# Editing a minibinder against a Neisseria phage-associated protein

The starting design was an 85-residue minibinder directed at a putative phage-associated protein from Neisseria.

Target sequence: MNITKPGARIDRPTIRELIAYATCRNHPISNSTLLRMEKDGRIPCRLNPLASPVWDTREVLEALGLQQ

Starting binder sequence: MVELEVEDKNGRKRRILIEFESERDLREFIREARRNGFKVRVLREGPAEELKASGVPHIFHNVDFSSMSAKDRAALFAALRILVQ

The binder's fourth strand lay along the target's strand, with a backbone hydrogen bond between binder His61 and target Arg9. Its third helix rested against the target's helices, around Leu18, Tyr21 and Arg58. All structures and binding effects described here come from a prediction model, not from experiments. Edits were made to the best design so far, and residues belong to the binder unless assigned to the target.

## The third helix and the target's helical face

Trial 1 put serine in place of Ala75, phenylalanine in place of Leu76 and phenylalanine in place of Ile82, and computed binding fell sharply. These helix positions had touched, respectively, target Arg58, target Ala8 and a hydrophobic patch of target Leu18, Tyr21 and Leu66. The variant could not be placed reliably, perhaps because the rings crowded surfaces fitted to aliphatic side chains.

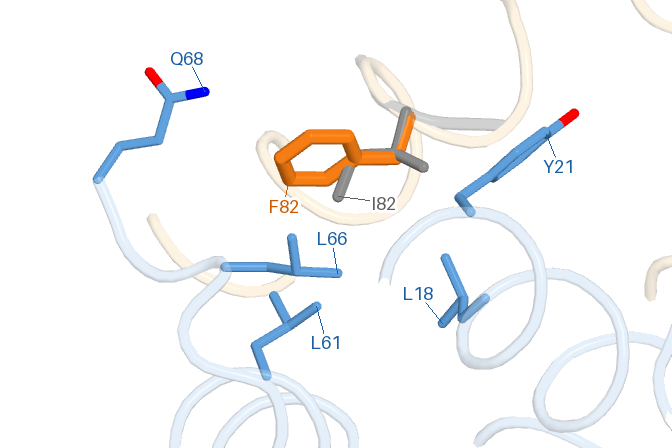
Phenylalanine in place of Ile82 near target Leu18, Tyr21 and Leu66, with the old side chain gray, the new one orange and target residues blue. Throughout, dashed lines are the polar contacts of just the one model drawn; the text follows the consensus of the predictions, so the two can differ.

In trial 2, arginine in place of Ala78 and glutamate in place of Leu83 were predicted to be very harmful. Ala78 had only grazed the target, whereas Leu83 had nestled against target Thr14, Glu17 and Leu18. No dependable complex emerged. A carboxylate at 83 would plausibly lose that packing and repel target Glu17.

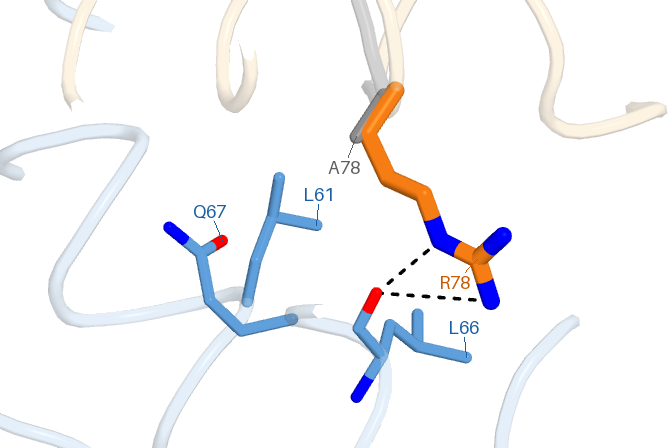
Arginine in place of Ala78, with target Leu61, Leu66 and Gln67.

Trial 3, with leucine in place of Arg14 and arginine in place of Ile82, was strongly disfavored by the calculation. Arg14, on the second strand, had formed a salt bridge with target Glu17, which leucine cannot do, and position 82 now brought a charge to the hydrophobic patch. Either edit could explain why the binder's position became uncertain.

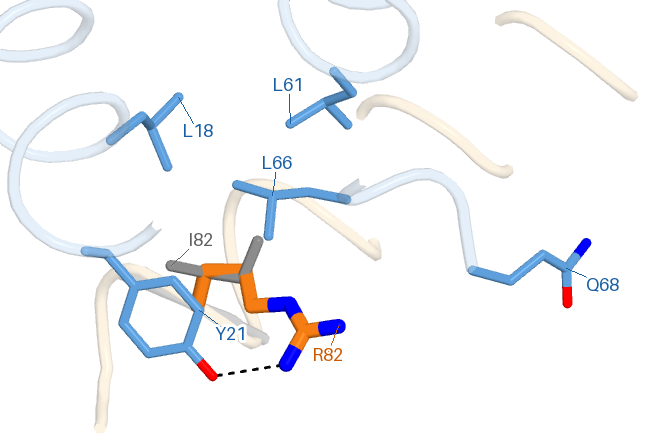
Arginine in place of Ile82, with target Leu18, Tyr21 and Leu66.

Valine in place of Ala74, glycine in place of Ala79 and isoleucine in place of Leu83 were predicted to impair binding severely in trial 4. The alanines had made only light contact, and the variant had no settled placement. Glycine and beta-branched residues suit helices less well than alanine and leucine, so the helix itself may have suffered.

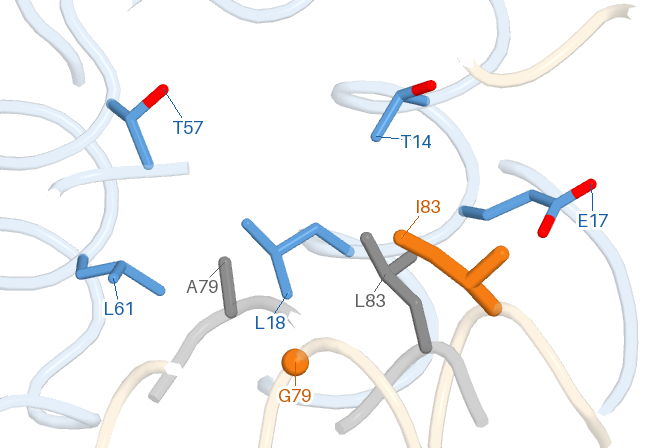
Isoleucine in place of Leu83 and glycine in place of Ala79, with target Thr14, Glu17, Leu18, Thr57 and Leu61.

## The fourth strand, the loop and the surroundings of target Arg58

Trial 5 introduced asparagine in place of His61, tryptophan in place of Ser67 and tyrosine in place of Ala75. Computed binding went far down. Tyr75 reached beyond target Arg58 and hydrogen-bonded to target Glu62. However, Asn61 kept only the backbone bond, losing histidine's packing against target Arg9 and Asp11, and Trp67 in the loop gave up serine's contact with target Pro6.

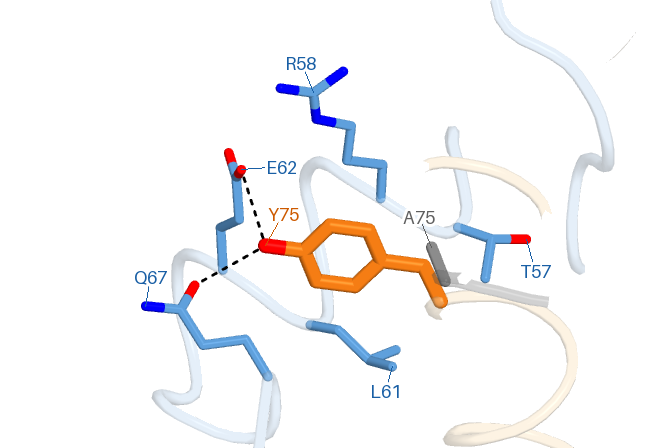
Tyrosine in place of Ala75, with target Arg58, Leu61, Glu62 and Gln67.

For trial 6, asparagine in place of Ile59, tyrosine in place of Asp72 and phenylalanine in place of Leu76 were predicted to be very harmful, leaving no trustworthy arrangement. Ile59 had only skimmed the target's strand. Tyrosine removed the acid that paired with target Arg58, and phenylalanine again added bulk opposite target Ala8; either may have mattered.

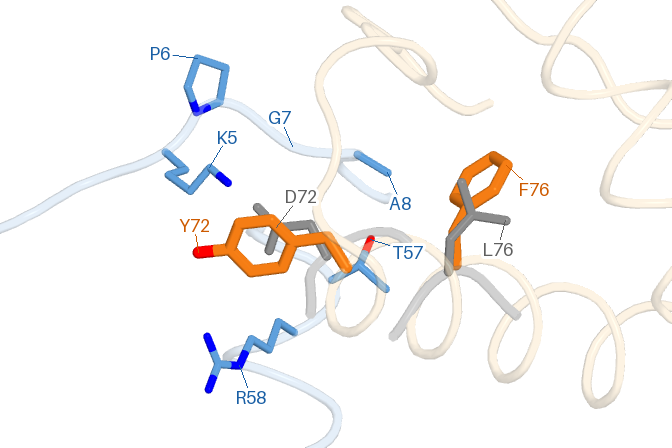
Tyrosine in place of Asp72 and phenylalanine in place of Leu76, with target Pro6, Gly7, Ala8 and Arg58.

Leucine in place of His58 and glutamate in place of Ser67 were predicted to improve binding in trial 7. The edited positions' contacts did not explain this: the strand residue still brushed target Asp11 and Thr14, and the loop residue still met target Pro6. Nearby, Asp64 gained contact with target Pro6 and a hydrogen bond to the backbone of target Gly7, suggesting a better-seated loop. Both edits were carried forward.

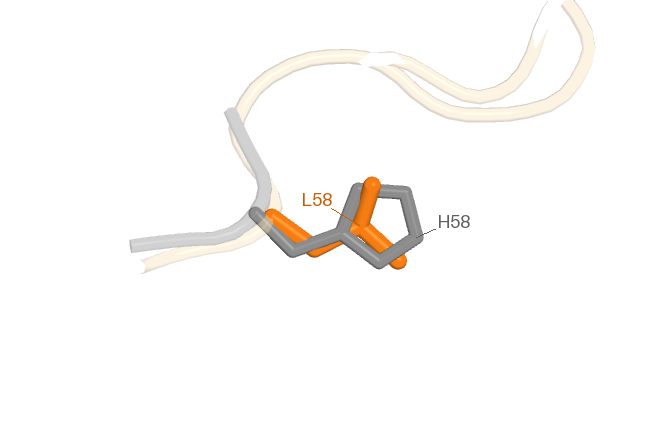
Leucine in place of His58, with no target residue near enough to be drawn.

Trial 8 combined isoleucine in place of Leu58, arginine in place of Lys71 and glycine in place of Asp72, and computed binding dropped steeply. Ile58 settled against target Thr14, and Arg71 gained a salt bridge with target Glu62. Glycine, though, abolished the salt bridge to target Arg58, while Phe60 and His61 lost packing along the target's strand. The new ion pair apparently did not compensate.

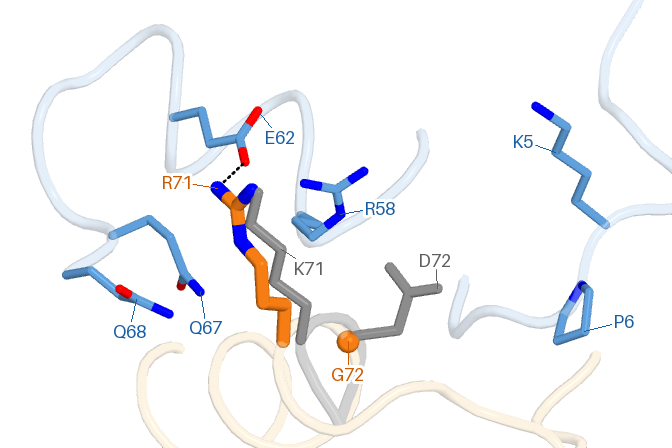
Arginine in place of Lys71 and glycine in place of Asp72, with target Pro6, Arg58, Glu62 and Gln67.

The calculation disfavored trial 9, aspartate in place of Lys71 with glutamine in place of Ala75. Asp71 turned a like-charge approach to target Arg58 into a salt bridge, and Gln75 hydrogen-bonded to the backbone of target Gln68. Meanwhile Asp64 lost its hold on target Pro6 and Gly7, so the local gains may have come at the loop's expense.

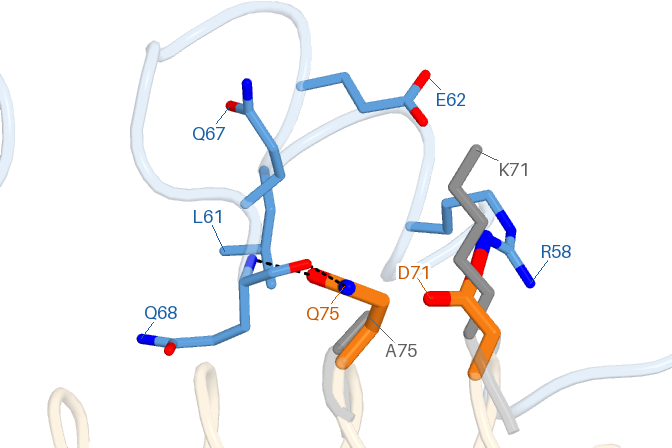
Glutamine in place of Ala75 and aspartate in place of Lys71, with target Arg58, Gln67 and Gln68.

In trial 10, asparagine in place of Asp8, phenylalanine in place of Leu58 and serine in place of Asp64 left computed binding about unchanged. Position 8, on the first strand, stayed clear of the target, and Phe58 touched it as lightly as leucine had. Ser64 lost the loop contacts, suggesting that they were not essential, while Gln85 gained contact with target Tyr21. The edits were not kept.

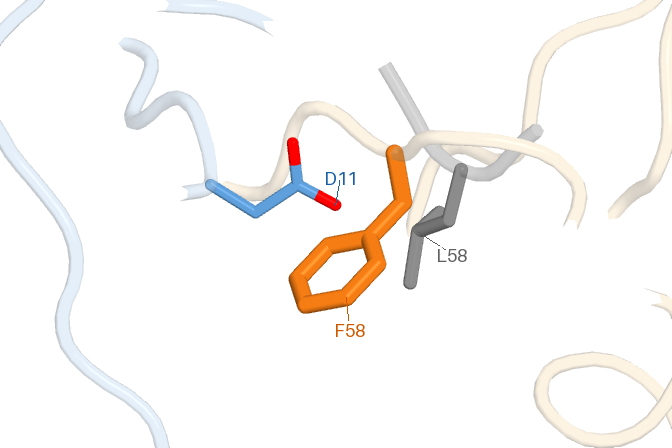
Phenylalanine in place of Leu58, with target Asp11.

Histidine in place of Phe60 and threonine in place of Asp72, in trial 11, were predicted to impair binding greatly. Phe60 had covered target Ala8 and Ile10, a nonpolar surface that probably suits histidine less, and threonine could not supply the charge facing target Arg58. The model found no reliable fit.

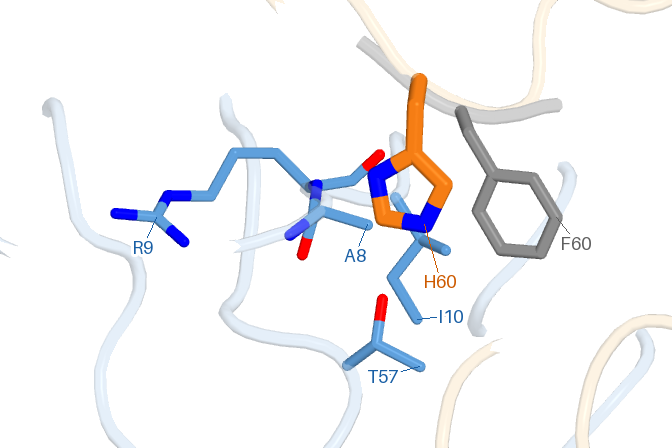
Histidine in place of Phe60, laid onto the earlier design's pose, with target Ala8, Arg9, Ile10 and Thr57.

Trial 12 paired arginine in place of Lys71 with valine in place of Ala75 and was heavily disfavored by the calculation. Arg71 again bridged to target Glu62 while staying near the like-charged target Arg58, and Val75 added contact with target Thr57. His61 lost a hydrogen bond to target Asp11, and Met68 left target Pro6. Extra bulk at 75 may have shifted the binder, although the contacts did not clearly account for so large a loss.

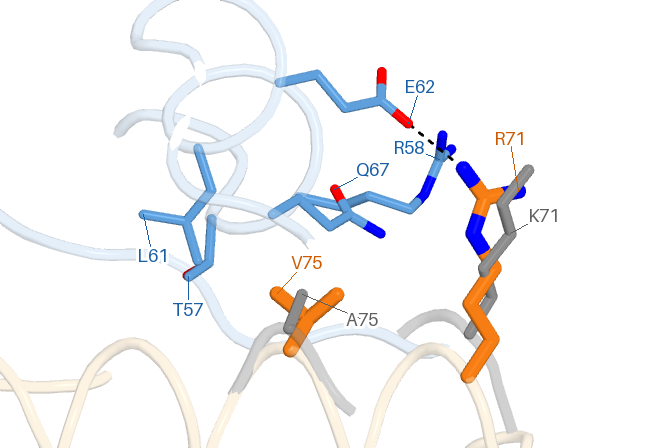
Valine in place of Ala75 and arginine in place of Lys71, with target Thr57, Arg58 and Glu62.

Computed binding also fell sharply in trial 13, with isoleucine in place of Leu58, leucine in place of Val63 and leucine in place of Ala75. Both strand residues had been marginal contacts, while Ala75 had sat against target Arg58. The binding mode became uncertain, consistent with limited room at 63 or 75.

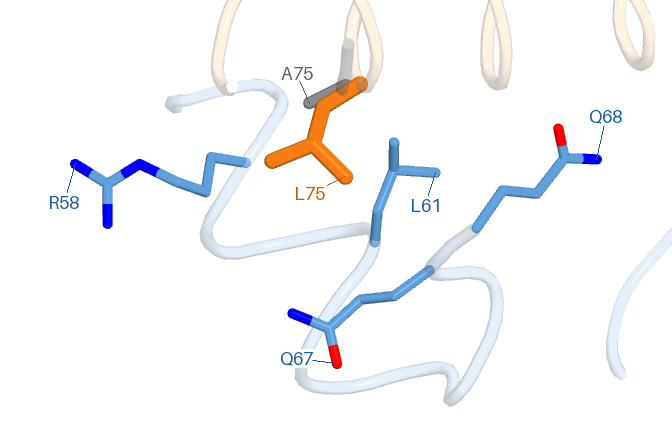
Leucine in place of Ala75, with target Arg58, Leu61, Gln67 and Gln68.

## Side-chain packing along the helix and strand

Trial 14 placed tyrosine in place of Lys71 and histidine in place of Leu83, a pair predicted to be very harmful. Lys71 had leaned on target Arg58, and Leu83 on target Thr14, Glu17 and Leu18. No credible placement was obtained. Histidine, like glutamate and isoleucine before it, may have fitted leucine's niche poorly.

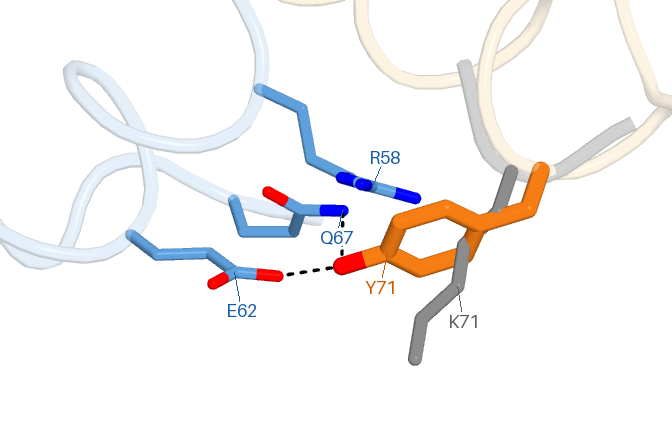
Tyrosine in place of Lys71, with target Arg58, Glu62 and Gln67.

With tryptophan in place of Phe60, tryptophan in place of Met68 and threonine in place of Ala75, trial 15 sent computed binding far down. Met68 had lain over target Pro6 and Gly7, and Phe60 over target Ala8 and Ile10. The complex was left ill defined, possibly because the indoles, or threonine beside target Arg58, were too bulky.

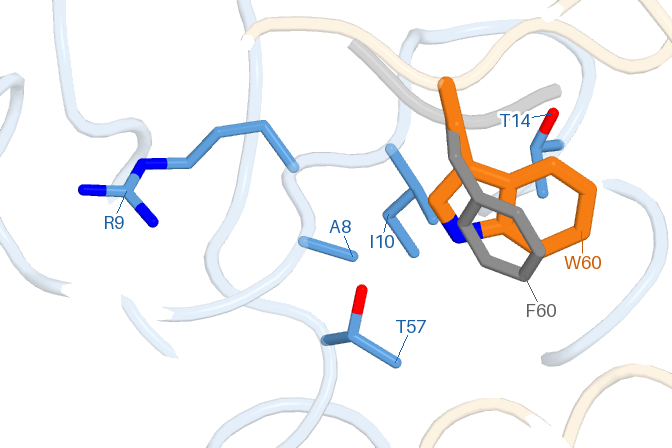
Tryptophan in place of Phe60, with target Ala8, Arg9 and Ile10.

Glutamine in place of Asn62 and methionine in place of Ala78 were predicted to be harmless in trial 16, but brought no gain and were not kept. Gln62 remained peripheral, and Met78 made firmer contact with target Leu61. Ala79 exchanged target Leu61 for target Leu18, and Ile82 lost target Leu66, so packing seemed redistributed rather than increased.

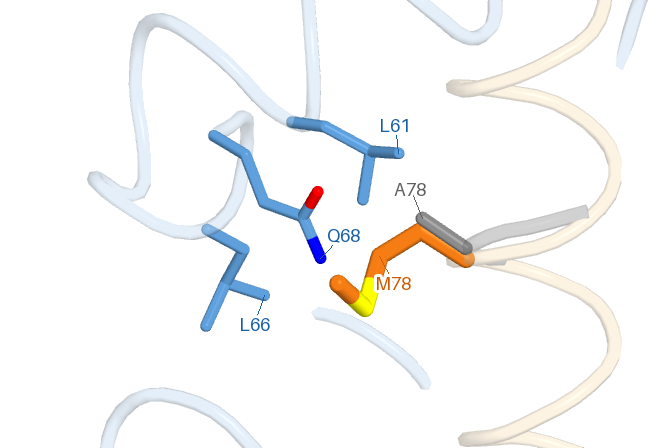
Methionine in place of Ala78, with target Leu61, Leu66 and Gln68.

## The paired strands and the facing helix

Trial 17 brought lysine in place of Glu21, threonine in place of Ile59 and valine in place of Asn62, and computed binding went up. Where isoleucine had scarcely reached the target, Thr59 hydrogen-bonded to target Asp11 through both side chain and backbone, and to target Thr14 through its backbone. Leu58 now rested on target Pro13, Thr14 and Glu17, although Phe60 and His61 lost some packing. Lys21, in a loop, stayed off the target, and Val62 only brushed it. Threonine, a strand-favoring residue with a hydroxyl, was the likeliest contributor but was not tested alone. All three edits were carried forward.

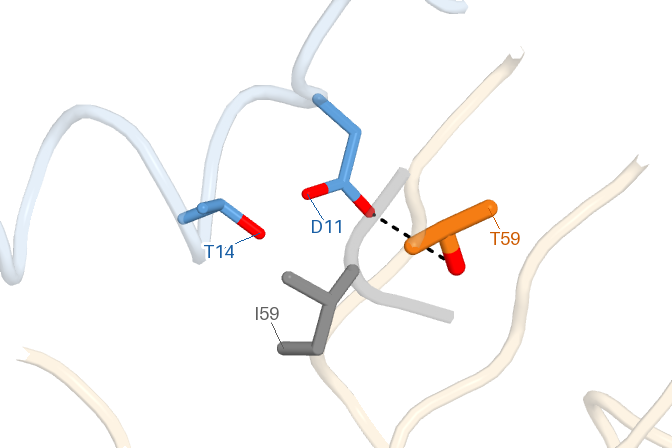
Threonine in place of Ile59, with target Asp11 and Thr14.

In trial 18, phenylalanine in place of Pro57, glutamine in place of Lys71 and tryptophan in place of Asp72 were predicted to impair binding severely. Loop position 57 remained marginal, and Gln71 moved against target Arg58. Trp72 spread across target Gly7, Asp56 and Arg58, but this packing apparently could not replace the salt bridge.

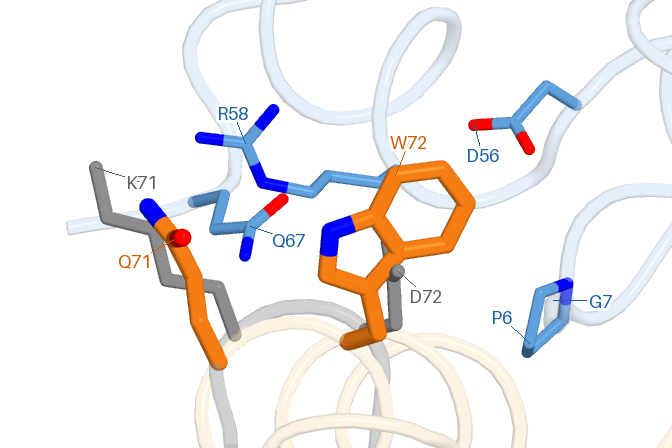
Tryptophan in place of Asp72 and glutamine in place of Lys71, with target Gly7, Asp56 and Arg58.

The calculation strongly disfavored trial 19: phenylalanine in place of Val63, methionine in place of Asp72 and valine in place of Ala75. Phe63 kept the backbone bond to target Gly7 but traded target Pro6 for target Thr4 and Lys5. Val75 touched the same residues as alanine. Met72 lost the salt bridge to target Arg58, again a plausible cause.

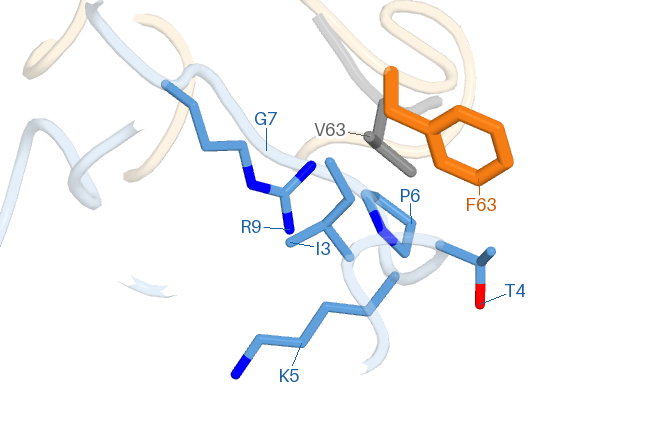
Phenylalanine in place of Val63, with target Thr4, Lys5, Pro6 and Gly7.

## The complete interface

The best design overall came from trial 17 and was predicted to bind better than the start, with a confidently modelled interface. It carried Lys21, Leu58, Thr59, Val62 and Glu67.

Final binder sequence: MVELEVEDKNGRKRRILIEFKSERDLREFIREARRNGFKVRVLREGPAEELKASGVPLTFHVVDFSEMSAKDRAALFAALRILVQ

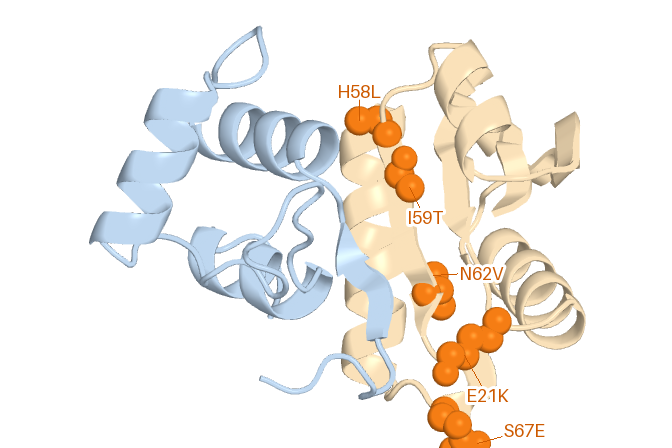
The whole final complex, with the target pale blue, the binder pale orange and side chains that differ from the start as orange spheres.

Because edits came in groups, the preferences of single positions remain inferences. The predictions favor a binder strand whose backbone pairs with target Gly7, Arg9 and Asp11, with threonine at 59 for hydrogen bonding, leucine at 58 against the target helix, phenylalanine at 60 over target Ile10 and a compact valine at 63. Asp64, Glu67 and Met68 in the loop cover target Pro6.

On the helix, the predictions favor aspartate at 72 facing target Arg58, despite the nearby target Asp56, small alanines at 75 and 79, and aliphatic Leu76, Ile82 and Leu83 against target Ala8 and the patch around target Leu18. Arg14 supplies a partner for target Glu17. The calculation disfavored every variant that replaced Asp72, enlarged Ala75 or put a ring or charge at 76, 82 or 83, and new contacts at 71 or 75 never offset the accompanying changes.